# Fitting an antibody to a bacterial DNA-binding protein

This site posed a problem of mixed chemistry. Charged side chains, small hydroxyl groups and exposed backbone lay among hydrophobic patches, so an antibody had to cover the greasy parts without leaving buried polar groups unpaired. The target was a DNA-binding protein from Sphingobacteriaceae, possibly a single domain of it, and the binder was an antibody Fv. All structures and binding outcomes here were computational predictions, with no experimental measurements behind them.

Target sequence: MRKLFLFLLFLSAGYIAKSQTMVLAKDAAQYVGKTVTICDSVYSTKALDKLTLINLGGAFPKELITVVINKEDLGKFTSEPSSMYIGNNICVTGLVSEFKGKPQIVITDPKQIVVK

Starting antibody: VH: QVQLTESGPGLVAPSQSLSITCTVSGFSDNSNIVHWVRQPPGKGLEWLVVIWSNGITNYNSALKSRLSISKDNSKSQVFLKMNSLQTDDTAMYYCARESNEMYWGQGTTLTVSS VL: DIELTQSPATLSVTPGDSVSLSCRASQSILKNLHWYQQKSHESPRLLIKYGSQSISGIPSRFSGSGSGTDFTLSINSVETEDFGMYFCQQDFLAPATFGGGTKLEIK

Modelled complex:
Amino acid sequence: MRKLFLFLLFLSAGYIAKSQTMVLAKDAAQYVGKTVTICDSVYSTKALDKLTLINLGGAFPKELITVVINKEDLGKFTSEPSSMYIGNNICVTGLVSEFKGKPQIVITDPKQIVVK
Amino acid sequence: QVQLTESGPGLVAPSQSLSITCTVSGFSDNSNIVHWVRQPPGKGLEWLVVIWSNGITNYNSALKSRLSISKDNSKSQVFLKMNSLQTDDTAMYYCARESNEMYWGQGTTLTVSS
Amino acid sequence: DIELTQSPATLSVTPGDSVSLSCRASQSILKNLHWYQQKSHESPRLLIKYGSQSISGIPSRFSGSGSGTDFTLSINSVETEDFGMYFCQQDFLAPATFGGGTKLEIK
């Protein structure tokens, strides 16, 4: 059930061709369920056993939005994403979702992050 | 001061195995992201493998069947192994430690010859 | 694997000349292109990251531009210590790859 729901949301995001809704990190919570582009600085990162967290707009616990990379997608990156992006200004494009009341974007592909 | 030192056998016969050690010093922690890169004489650079701070590895796909990488964080050492050496594996082998910058070792030469 | 093609293979110049070195990727790598210098008998040295970002300790005469597939390293007023090899490298998708290099040599 939840896997099918995530699959359908991903397909919906794929149909938004040419539209890149630019959203400020501070406003991300208003866009849960929508595909957006958010640009901000990476203030902290954390590499956990099952995923990597990349925090934008503030260091944990004051981040405005978190980019999440699940372990199964890490092999697509040439190096550890927590090292690659820390201290950089980046733009992330993806579906805004919510985890424990906080906005996040789960990415599955390095092309969803651009270093500015 | 950050230093990386490669240590290897220098000369190896075809079909044998290579084992090279990278020792990393001058960083405040022992959790290292280390790349191996080789350069055949007079030629360009070829990326081989990375080992992440958490042990995840990513290999050059053309060489994956012959390469392995491991590390000992307590000694700040990273180990590269390559099996089934051939003469075209002759190269300078570099390790490089990733942080906000890339810190390179001086390299160690491997010659594969009868 | 993403192929990087550098041109020219060799660039002969006089100190004081300004030069541009080209790197072309086989597919878009966004801004994930980095430039390295390698002098004879030395290890590679990072000059420019992410297409155009400066590196602490690198002379300001080095600059980078481009995104997508076409990237340029510019050296304004080449100095004698600048002669050597220059490589581009991508880290957009695994595996990381290098270009074949451009040799900058004295005319």
């Amino acid at each position: 059930m939840r896997k099918l729901f995530l699959f359908l949301l991903f397909l919906s995001a794929g149909y938004i061709a040419k539209s890149q809704t630019m959203v400020l990190a501070k406003d991300a919570a208003q866009y849960v369920g929508k595909t957006v582009t958010i640009c901000d600085s990476v203030y902290s990162t954390k590499a956990l056993d099952k995923l990597t967290l990349i925090n934008l707009g503030g260091a944990f616990p004051k981040e405005l939005i978190t980019v999440v990379i699940n372990k199964e997608d890490l092999g697509k990156f040439t190096s550890e994403p927590s090292s690659m992006y820390i201290g950089n200004n980046i733009c992330v494009t993806g579906l805004v979702s919510e985890f424990k009341g906080k906005p996040q974007i789960v990415i599955t592909d390095p092309k969803q992050i651009v270093v500015k | 001061q950050v230093q990386l030192t490669e240590s290897g056998p220098g000369l190896v016969a075809p079909s044998q195995s290579l084992s090279i050690t990278c020792t990393v010093s001058g960083f405040s922690d022992n959790s290292n992201i280390v790349h191996w890169v080789r350069q055949p004489p007079g030629k360009g650079l070829e990326w081989l493998v990375v080992i992440w701070s958490n042990g995840i590895t990513n290999y050059n796909s053309a060489l994956k069947s012959r390469l392995s990488i491991s590390k000992d964080n307590s000694k700040s050492q990273v180990f590269l192994k390559m099996n089934s050496l051939q003469t075209d594996d002759t190269a300078m082998y570099y390790c490089a430690r990733e942080s906000n910058e890339m810190y390179w070792g001086q390299g160690t030469t491997l010659t594969v010859s009868s | 694997d993403i192929e990087l093609t550098q041109s020219p293979a060799t660039l002969s110049v006089t100190p004081g000349d300004s030069v541009s070195l080209s790197c072309r990727a086989s597919q878009s790598i966004l801004k994930n292109l980095h430039w390295y210098q390698q002098k004879s008998h030395e290890s590679p040295r990072l000059l420019i990251k992410y297409g155009s970002q400066s590196i602490s300790g690198i002379p300001s005469r080095f600059s980078g531009s481009g995104s997508g597939t076409d990237f340029t390293l510019s050296i304004n007023s080449v100095e004698t210590e600048d002669f050597g090899m220059y490589f581009c490298q991508q880290d957009f998708l695994a595996p990381a790859t290098f270009g074949g290099g451009t040799k900058l040599e004295i005319k």

Numbering runs sequentially along each chain. Antibody residues are labelled VH or VL, and unlabelled residues belong to the target. Each mutant was compared with the parent sequence, the best design up to that point.

## VL L30D

VL L30, in CDR-L1, rested against target K111. With aspartate there, the mutant was less likely to bind, by the model, and the edit was dropped. VL D30 touched V114 and formed no salt bridge with K111. Placing a charge against a hydrophobic side chain probably made a poor exchange.

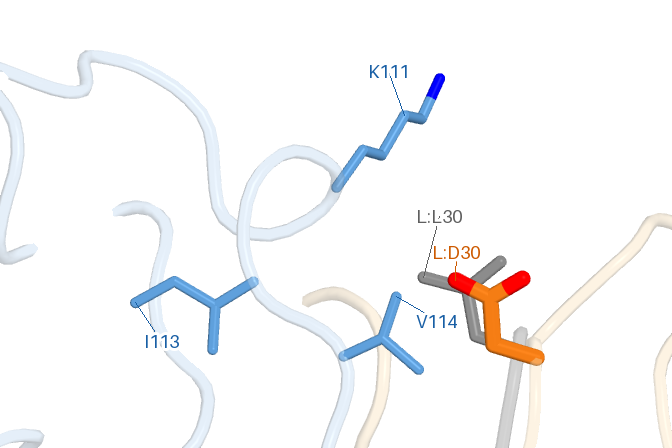
VL L30D is shown near target K111, I113 and V114, with the old side chain gray, the new one orange and the target blue. These views use one predicted model apiece and draw its polar contacts as dashes; the text goes by what most predictions agree on, which may be fewer bonds.

## VH V50I

VH V50, in CDR-H2, only grazed target T78 and S79. Isoleucine made predicted binding far less likely, and valine stayed. The model could not place the mutant reliably, leaving no contacts to interpret. There may have been too little room beside this target loop for an extra carbon.

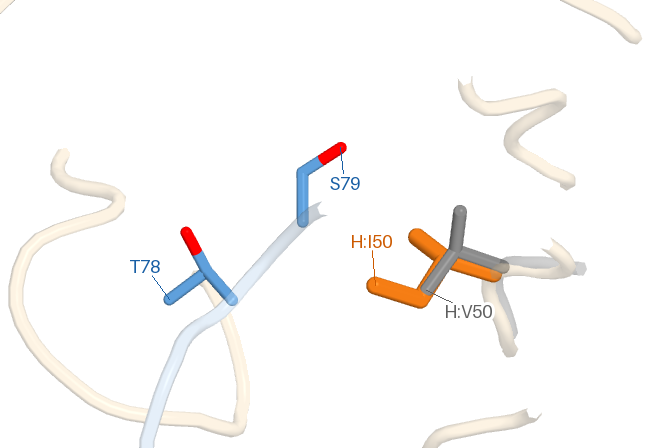
VH V50I, laid onto the parent's pose, is shown with target T78 and S79.

## VH I33Q + VL L93I

VH I33 in CDR-H1 lay against target E80, and VL L93 in CDR-L3 against P110. The model rated the mutant about as likely to bind as the parent sequence, which was retained. VH Q33 added a hydrogen bond to the E80 backbone, while VL I93 left P110 and hardly reached the target. The gain and loss may have cancelled.

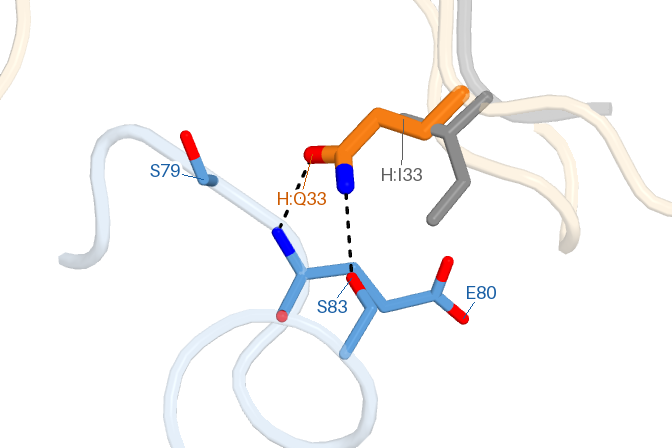
VH I33Q is shown with target S79, E80 and S83.

## VL Y50I

VL Y50, in CDR-L2, hydrogen-bonded to the target's M84 backbone and leaned on V115. The mutant was much less likely to bind, by the model, and was discarded. No dependable pose emerged. Isoleucine branches close to the backbone, a shape that may have fitted badly here.

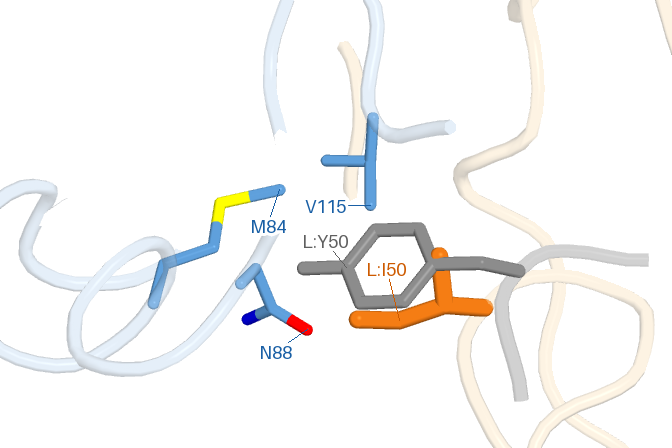
VL Y50I is shown with target M84, N88 and V115.

## VH W52R + VH E98W

VH W52 covered target L74, S79, E80 and P81, while VH E98 in CDR-H3 hydrogen-bonded to S79 and S83. Despite these drastic edits, the computed likelihood of binding hardly moved, and neither was kept. VH R52 bonded to the backbone of F77 and S79, and VH W98 settled against M84. These new interactions apparently made up for the old.

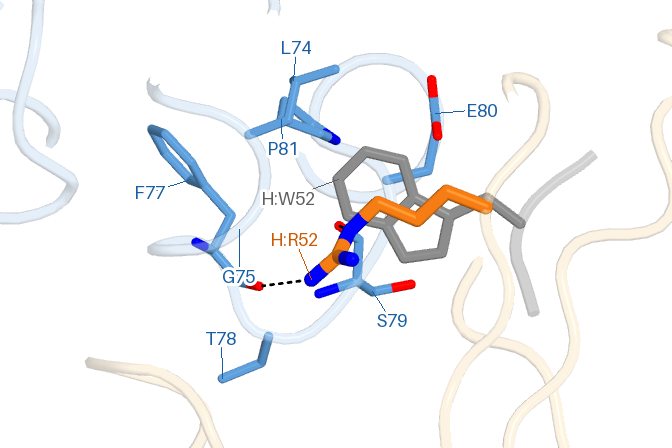
VH W52R is shown with target L74, G75 and the stretch from F77 to P81.

## VL L93Y

VL L93 sat against target P110. Tyrosine made the antibody far more likely to bind, by the model, and this mutant became the parent sequence. VL Y93 kept the P110 contact, extended it to D109 and hydrogen-bonded to that aspartate. Tyrosine probably suited the spot because its ring could cover proline while its hydroxyl met a polar neighbor.

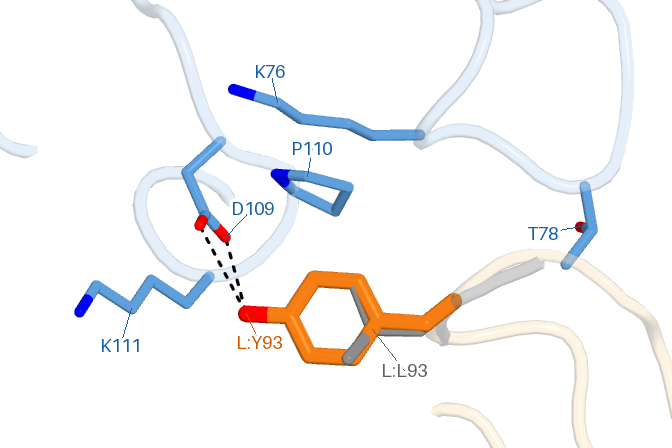
VL L93Y is shown with target K76, T78, D109, P110 and K111.

## VH W52F + VH N54T

VH W52 spread across target L74, F77 and S79 through P81, whereas VH N54 just brushed E80. Binding became more likely in the model, so both edits were carried forward. VH F52 covered only S79 and E80, VH T54 reached A47, and VH N58 gained a hydrogen bond to the L74 backbone. The smaller ring may have let CDR-H2 settle better, but neither edit was tested alone.

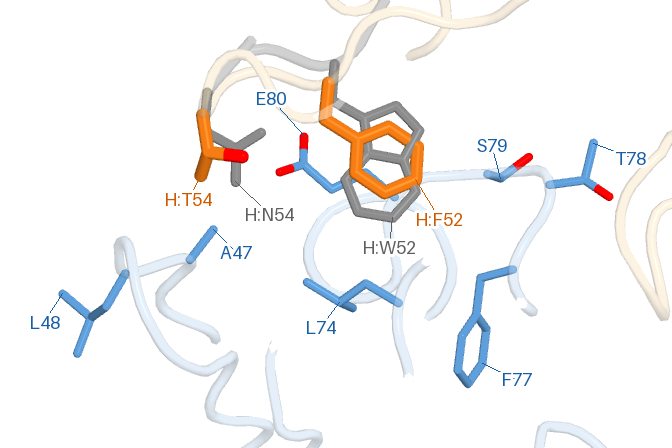
VH W52F + VH N54T is shown with target A47, L48, L74 and F77 through E80.

## VH E98K + VL D91K

VH E98 hydrogen-bonded to target S79, S83 and the E80 backbone, and VL D91 in CDR-L3 touched T78. The predicted chance of binding fell sharply, leaving the parent sequence in place. The model found no convincing arrangement for the complex. Long, positive side chains may have been hard to bury against this loop, although either edit could have been responsible.

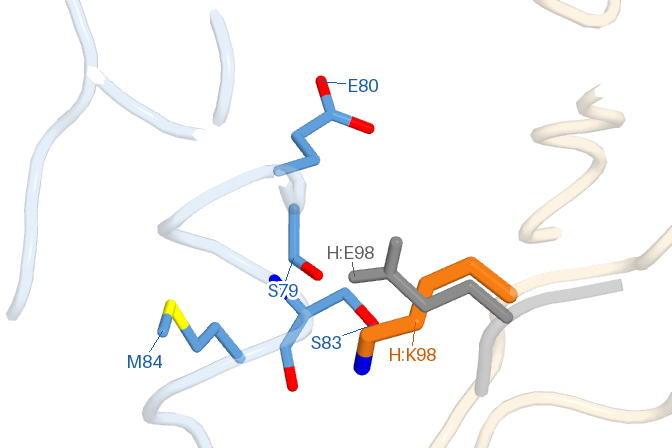
VH E98K, laid onto the parent's pose, is shown with target S79, E80, S83 and M84.

## VH T54F + VH S99Y

VH T54 touched target A47, and VH S99 in CDR-H3 skimmed S83. By the model, the mutant was neither more nor less likely to bind, and it was set aside. VH F54 spread over A47, L48 and D49, while VH Y99 remained marginal. Extra contact at the rim apparently added little, or was offset by small losses elsewhere.

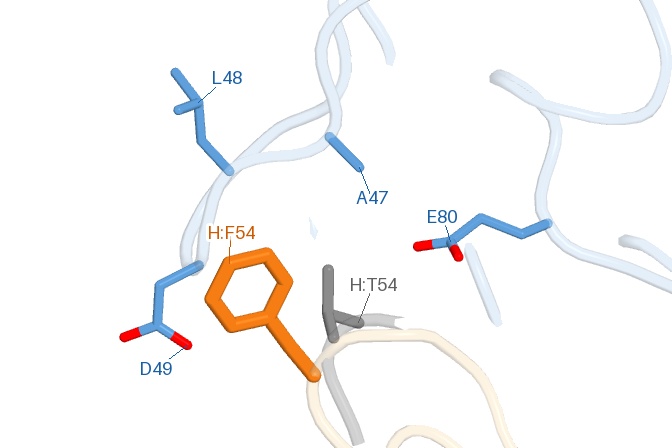
VH T54F is shown with target A47, L48, D49 and E80.

## VH I56W + VL D91G

VH I56, in CDR-H2, met target K71, and VL D91 met T78. This mutant was more likely to bind, by the model, and took over as the parent sequence. VH W56 lay across K71, L74 and G75, while VL G91 hydrogen-bonded to T78 through its backbone. VH H35 also gained a hydrogen bond to S79. A broad ring plausibly suited the helix surface exposed at G75, and glycine may have eased crowding at T78, but their contributions could not be separated.

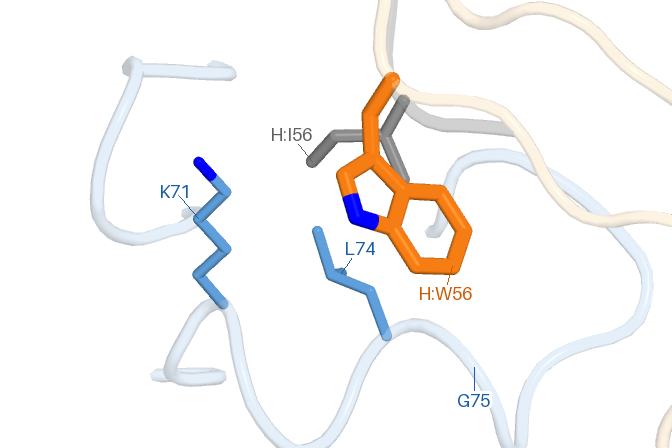
VH I56W is shown with target K71, L74 and G75.

## VL A96L

VL A96, in CDR-L3, nestled against target T78. Leucine left the antibody far less likely to bind in the model and was rejected. VL L96 still touched T78, but VH F52 lost P81, and the hydrogen bonds from VH E98 to S83 and VL Q53 to N88 disappeared. The larger side chain probably wedged the partners apart.

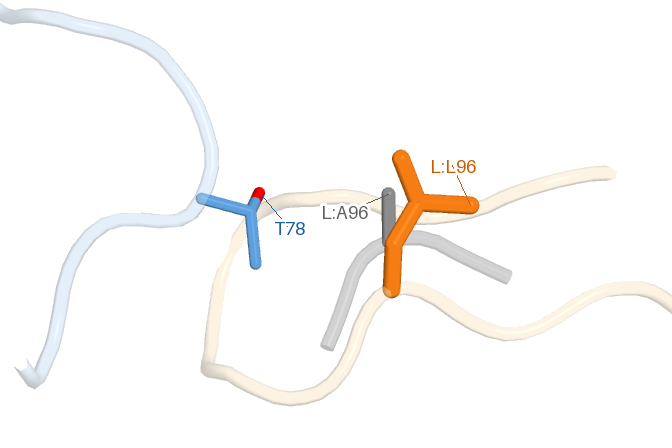
VL A96L is shown with target T78.

## VH F52H + VL A94L

VH F52 now covered target L74 and S79 through P81, and VL A94 made a backbone-to-backbone hydrogen bond with K76. The model judged binding much less likely, so neither edit survived. VH H52 retained only E80. VL L94 pressed on K76, F77 and T78 without the backbone bond. Reduced coverage, crowding in CDR-L3 or both could have explained the drop.

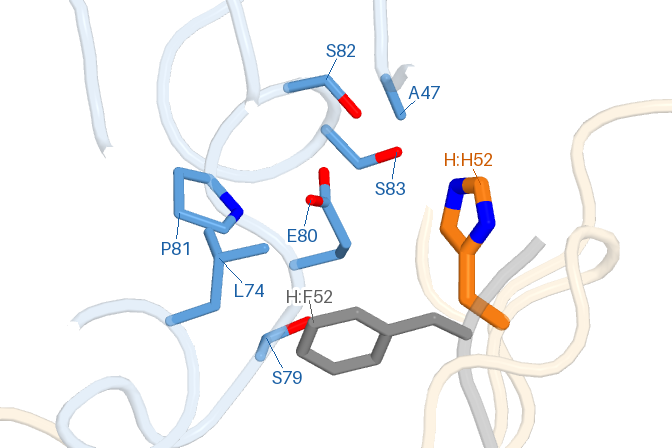
VH F52H is shown with target A47, L74 and S79 through S83.

## VH N58T + VL F92P

VH N58 hydrogen-bonded to the target's G75 backbone, and VL F92 lay on P110 and K111. The pair lowered the predicted likelihood of binding and was not adopted. VH T58 touched G75 without bonding, while VL P92 moved to F77 and M84 and bonded to T78 through its backbone. These gains apparently did not repay the losses, which included hydrogen bonds to S79 and S83.

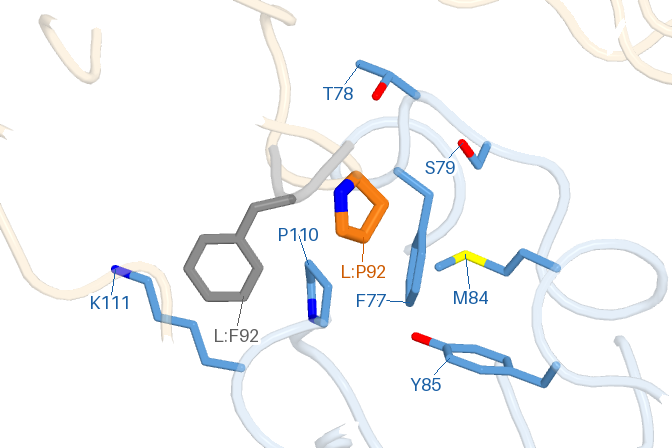
VL F92P is shown with target F77, T78, S79, M84, Y85, P110 and K111.

## VL Y93L + VL A94D

VL Y93 bonded to target D109 and covered P110, while VL A94 paired with the K76 backbone. Compared with the parent sequence, which stayed, the mutant was less likely to bind by the model. VL L93 touched only K111, and VL D94 met T78 without the K76 bond. Removing tyrosine probably hurt, given its earlier benefit, but the aspartate's effect remained unknown.

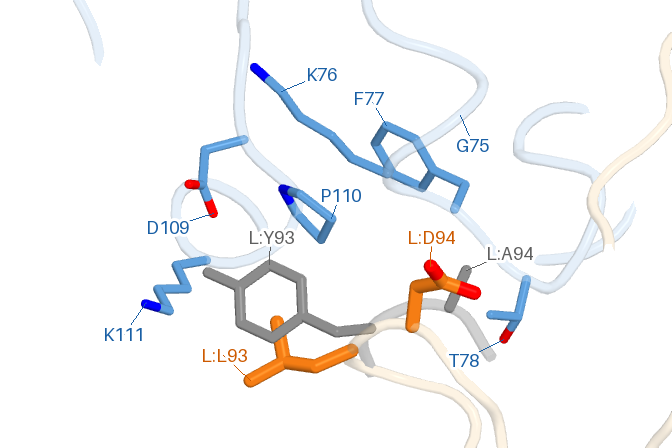
VL Y93L + VL A94D is shown with target G75 through T78 and D109 through K111.

## VH I33V + VL F92L

VH I33 touched target E80, and VL F92 touched P110 and K111. Predicted binding was about as likely as before, and the parent sequence stood. VH V33 and VL L92 kept the same partners, suggesting that somewhat smaller hydrophobic side chains could do these jobs.

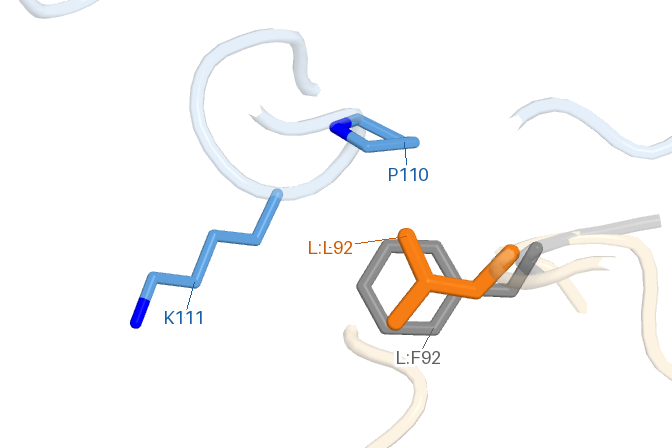
VL F92L is shown with target P110 and K111.

## VL P95T

VL P95, in CDR-L3, had only a glancing contact with target T78. With threonine, the antibody was far less likely to bind, by the model, and proline was retained. VL T95 made no consistent target contact, the pose shifted, and VH W56 and VH N58 both lost G75. Proline had probably held CDR-L3 in shape.

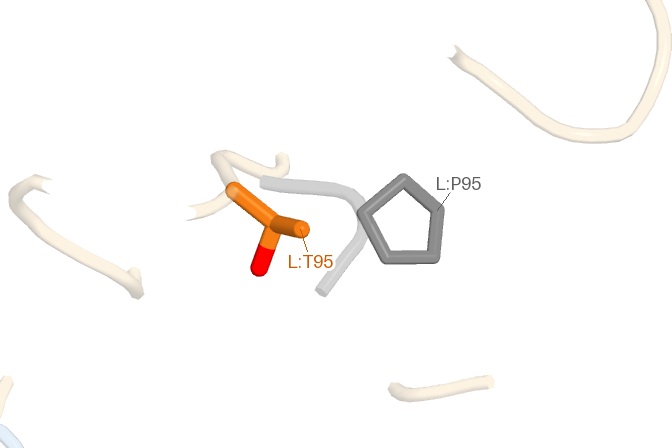
For VL P95T, the old binder is laid onto the new pose, with no target residue close enough to draw.

## VH W56F + VL Y50L

VH W56 covered target K71, L74 and G75, while VL Y50 bonded to the M84 backbone and touched V115. The modelled likelihood of binding was essentially unchanged, and the edits were not kept. VH F56 covered the same residues, and VL L50 held V115 without the hydrogen bond. That bond thus seemed dispensable, pointing to shape as isoleucine's earlier problem.

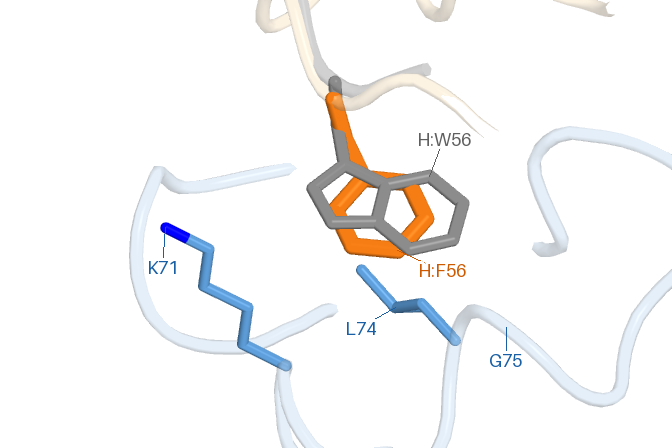
VH W56F is shown with target K71, L74 and G75.

## The resulting design

The best design carried VH W52F + VH N54T + VH I56W + VL D91G + VL L93Y. By the model, it was far more likely to bind than the starting antibody, and its interface was predicted with confidence.

Final antibody: VH: QVQLTESGPGLVAPSQSLSITCTVSGFSDNSNIVHWVRQPPGKGLEWLVVIFSTGWTNYNSALKSRLSISKDNSKSQVFLKMNSLQTDDTAMYYCARESNEMYWGQGTTLTVSS VL: DIELTQSPATLSVTPGDSVSLSCRASQSILKNLHWYQQKSHESPRLLIKYGSQSISGIPSRFSGSGSGTDFTLSINSVETEDFGMYFCQQGFYAPATFGGGTKLEIK

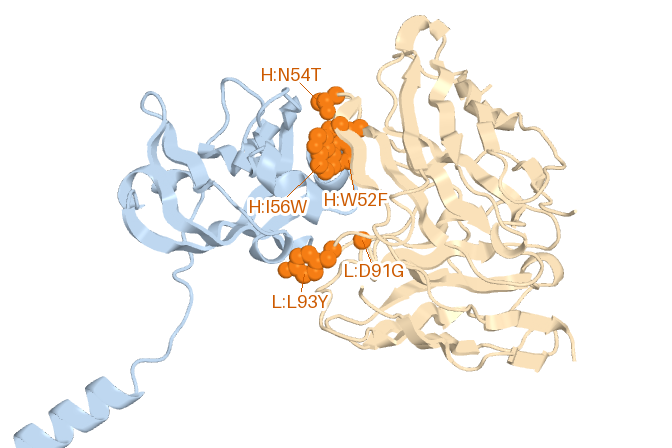
The whole final complex is shown with the target pale blue, the binder pale orange and the side chains that differ from the start as orange spheres.

## What this target wanted from a binder

The predictions favored a close fit around the target loop from F77 to E80. VL G91 and VL A96 met T78, VH H35 and VH E98 hydrogen-bonded to S79, and VH S53 bonded to E80. VH F52 covered this loop and neighboring L74, while VL A94 paired with the K76 backbone.

Around that center, the model favored tyrosine at VL 93 for D109 and P110, the clearest individual gain. It also favored an aromatic ring at VH 56 over K71, L74 and G75, and accepted phenylalanine or leucine at VL 92 and tyrosine or leucine at VL 50. Several of these preferences came from paired edits and were less certain.

The predictions argued against enlarging VH V50 or VL A96, replacing VL P95, or placing isoleucine at VL 50 or aspartate at VL 30. Lysines together at VH 98 and VL 91 fared badly, as did both mutants that changed VL A94. Added bulk tended to be tolerated at the rim and costly near T78, where even residues with little target contact mattered.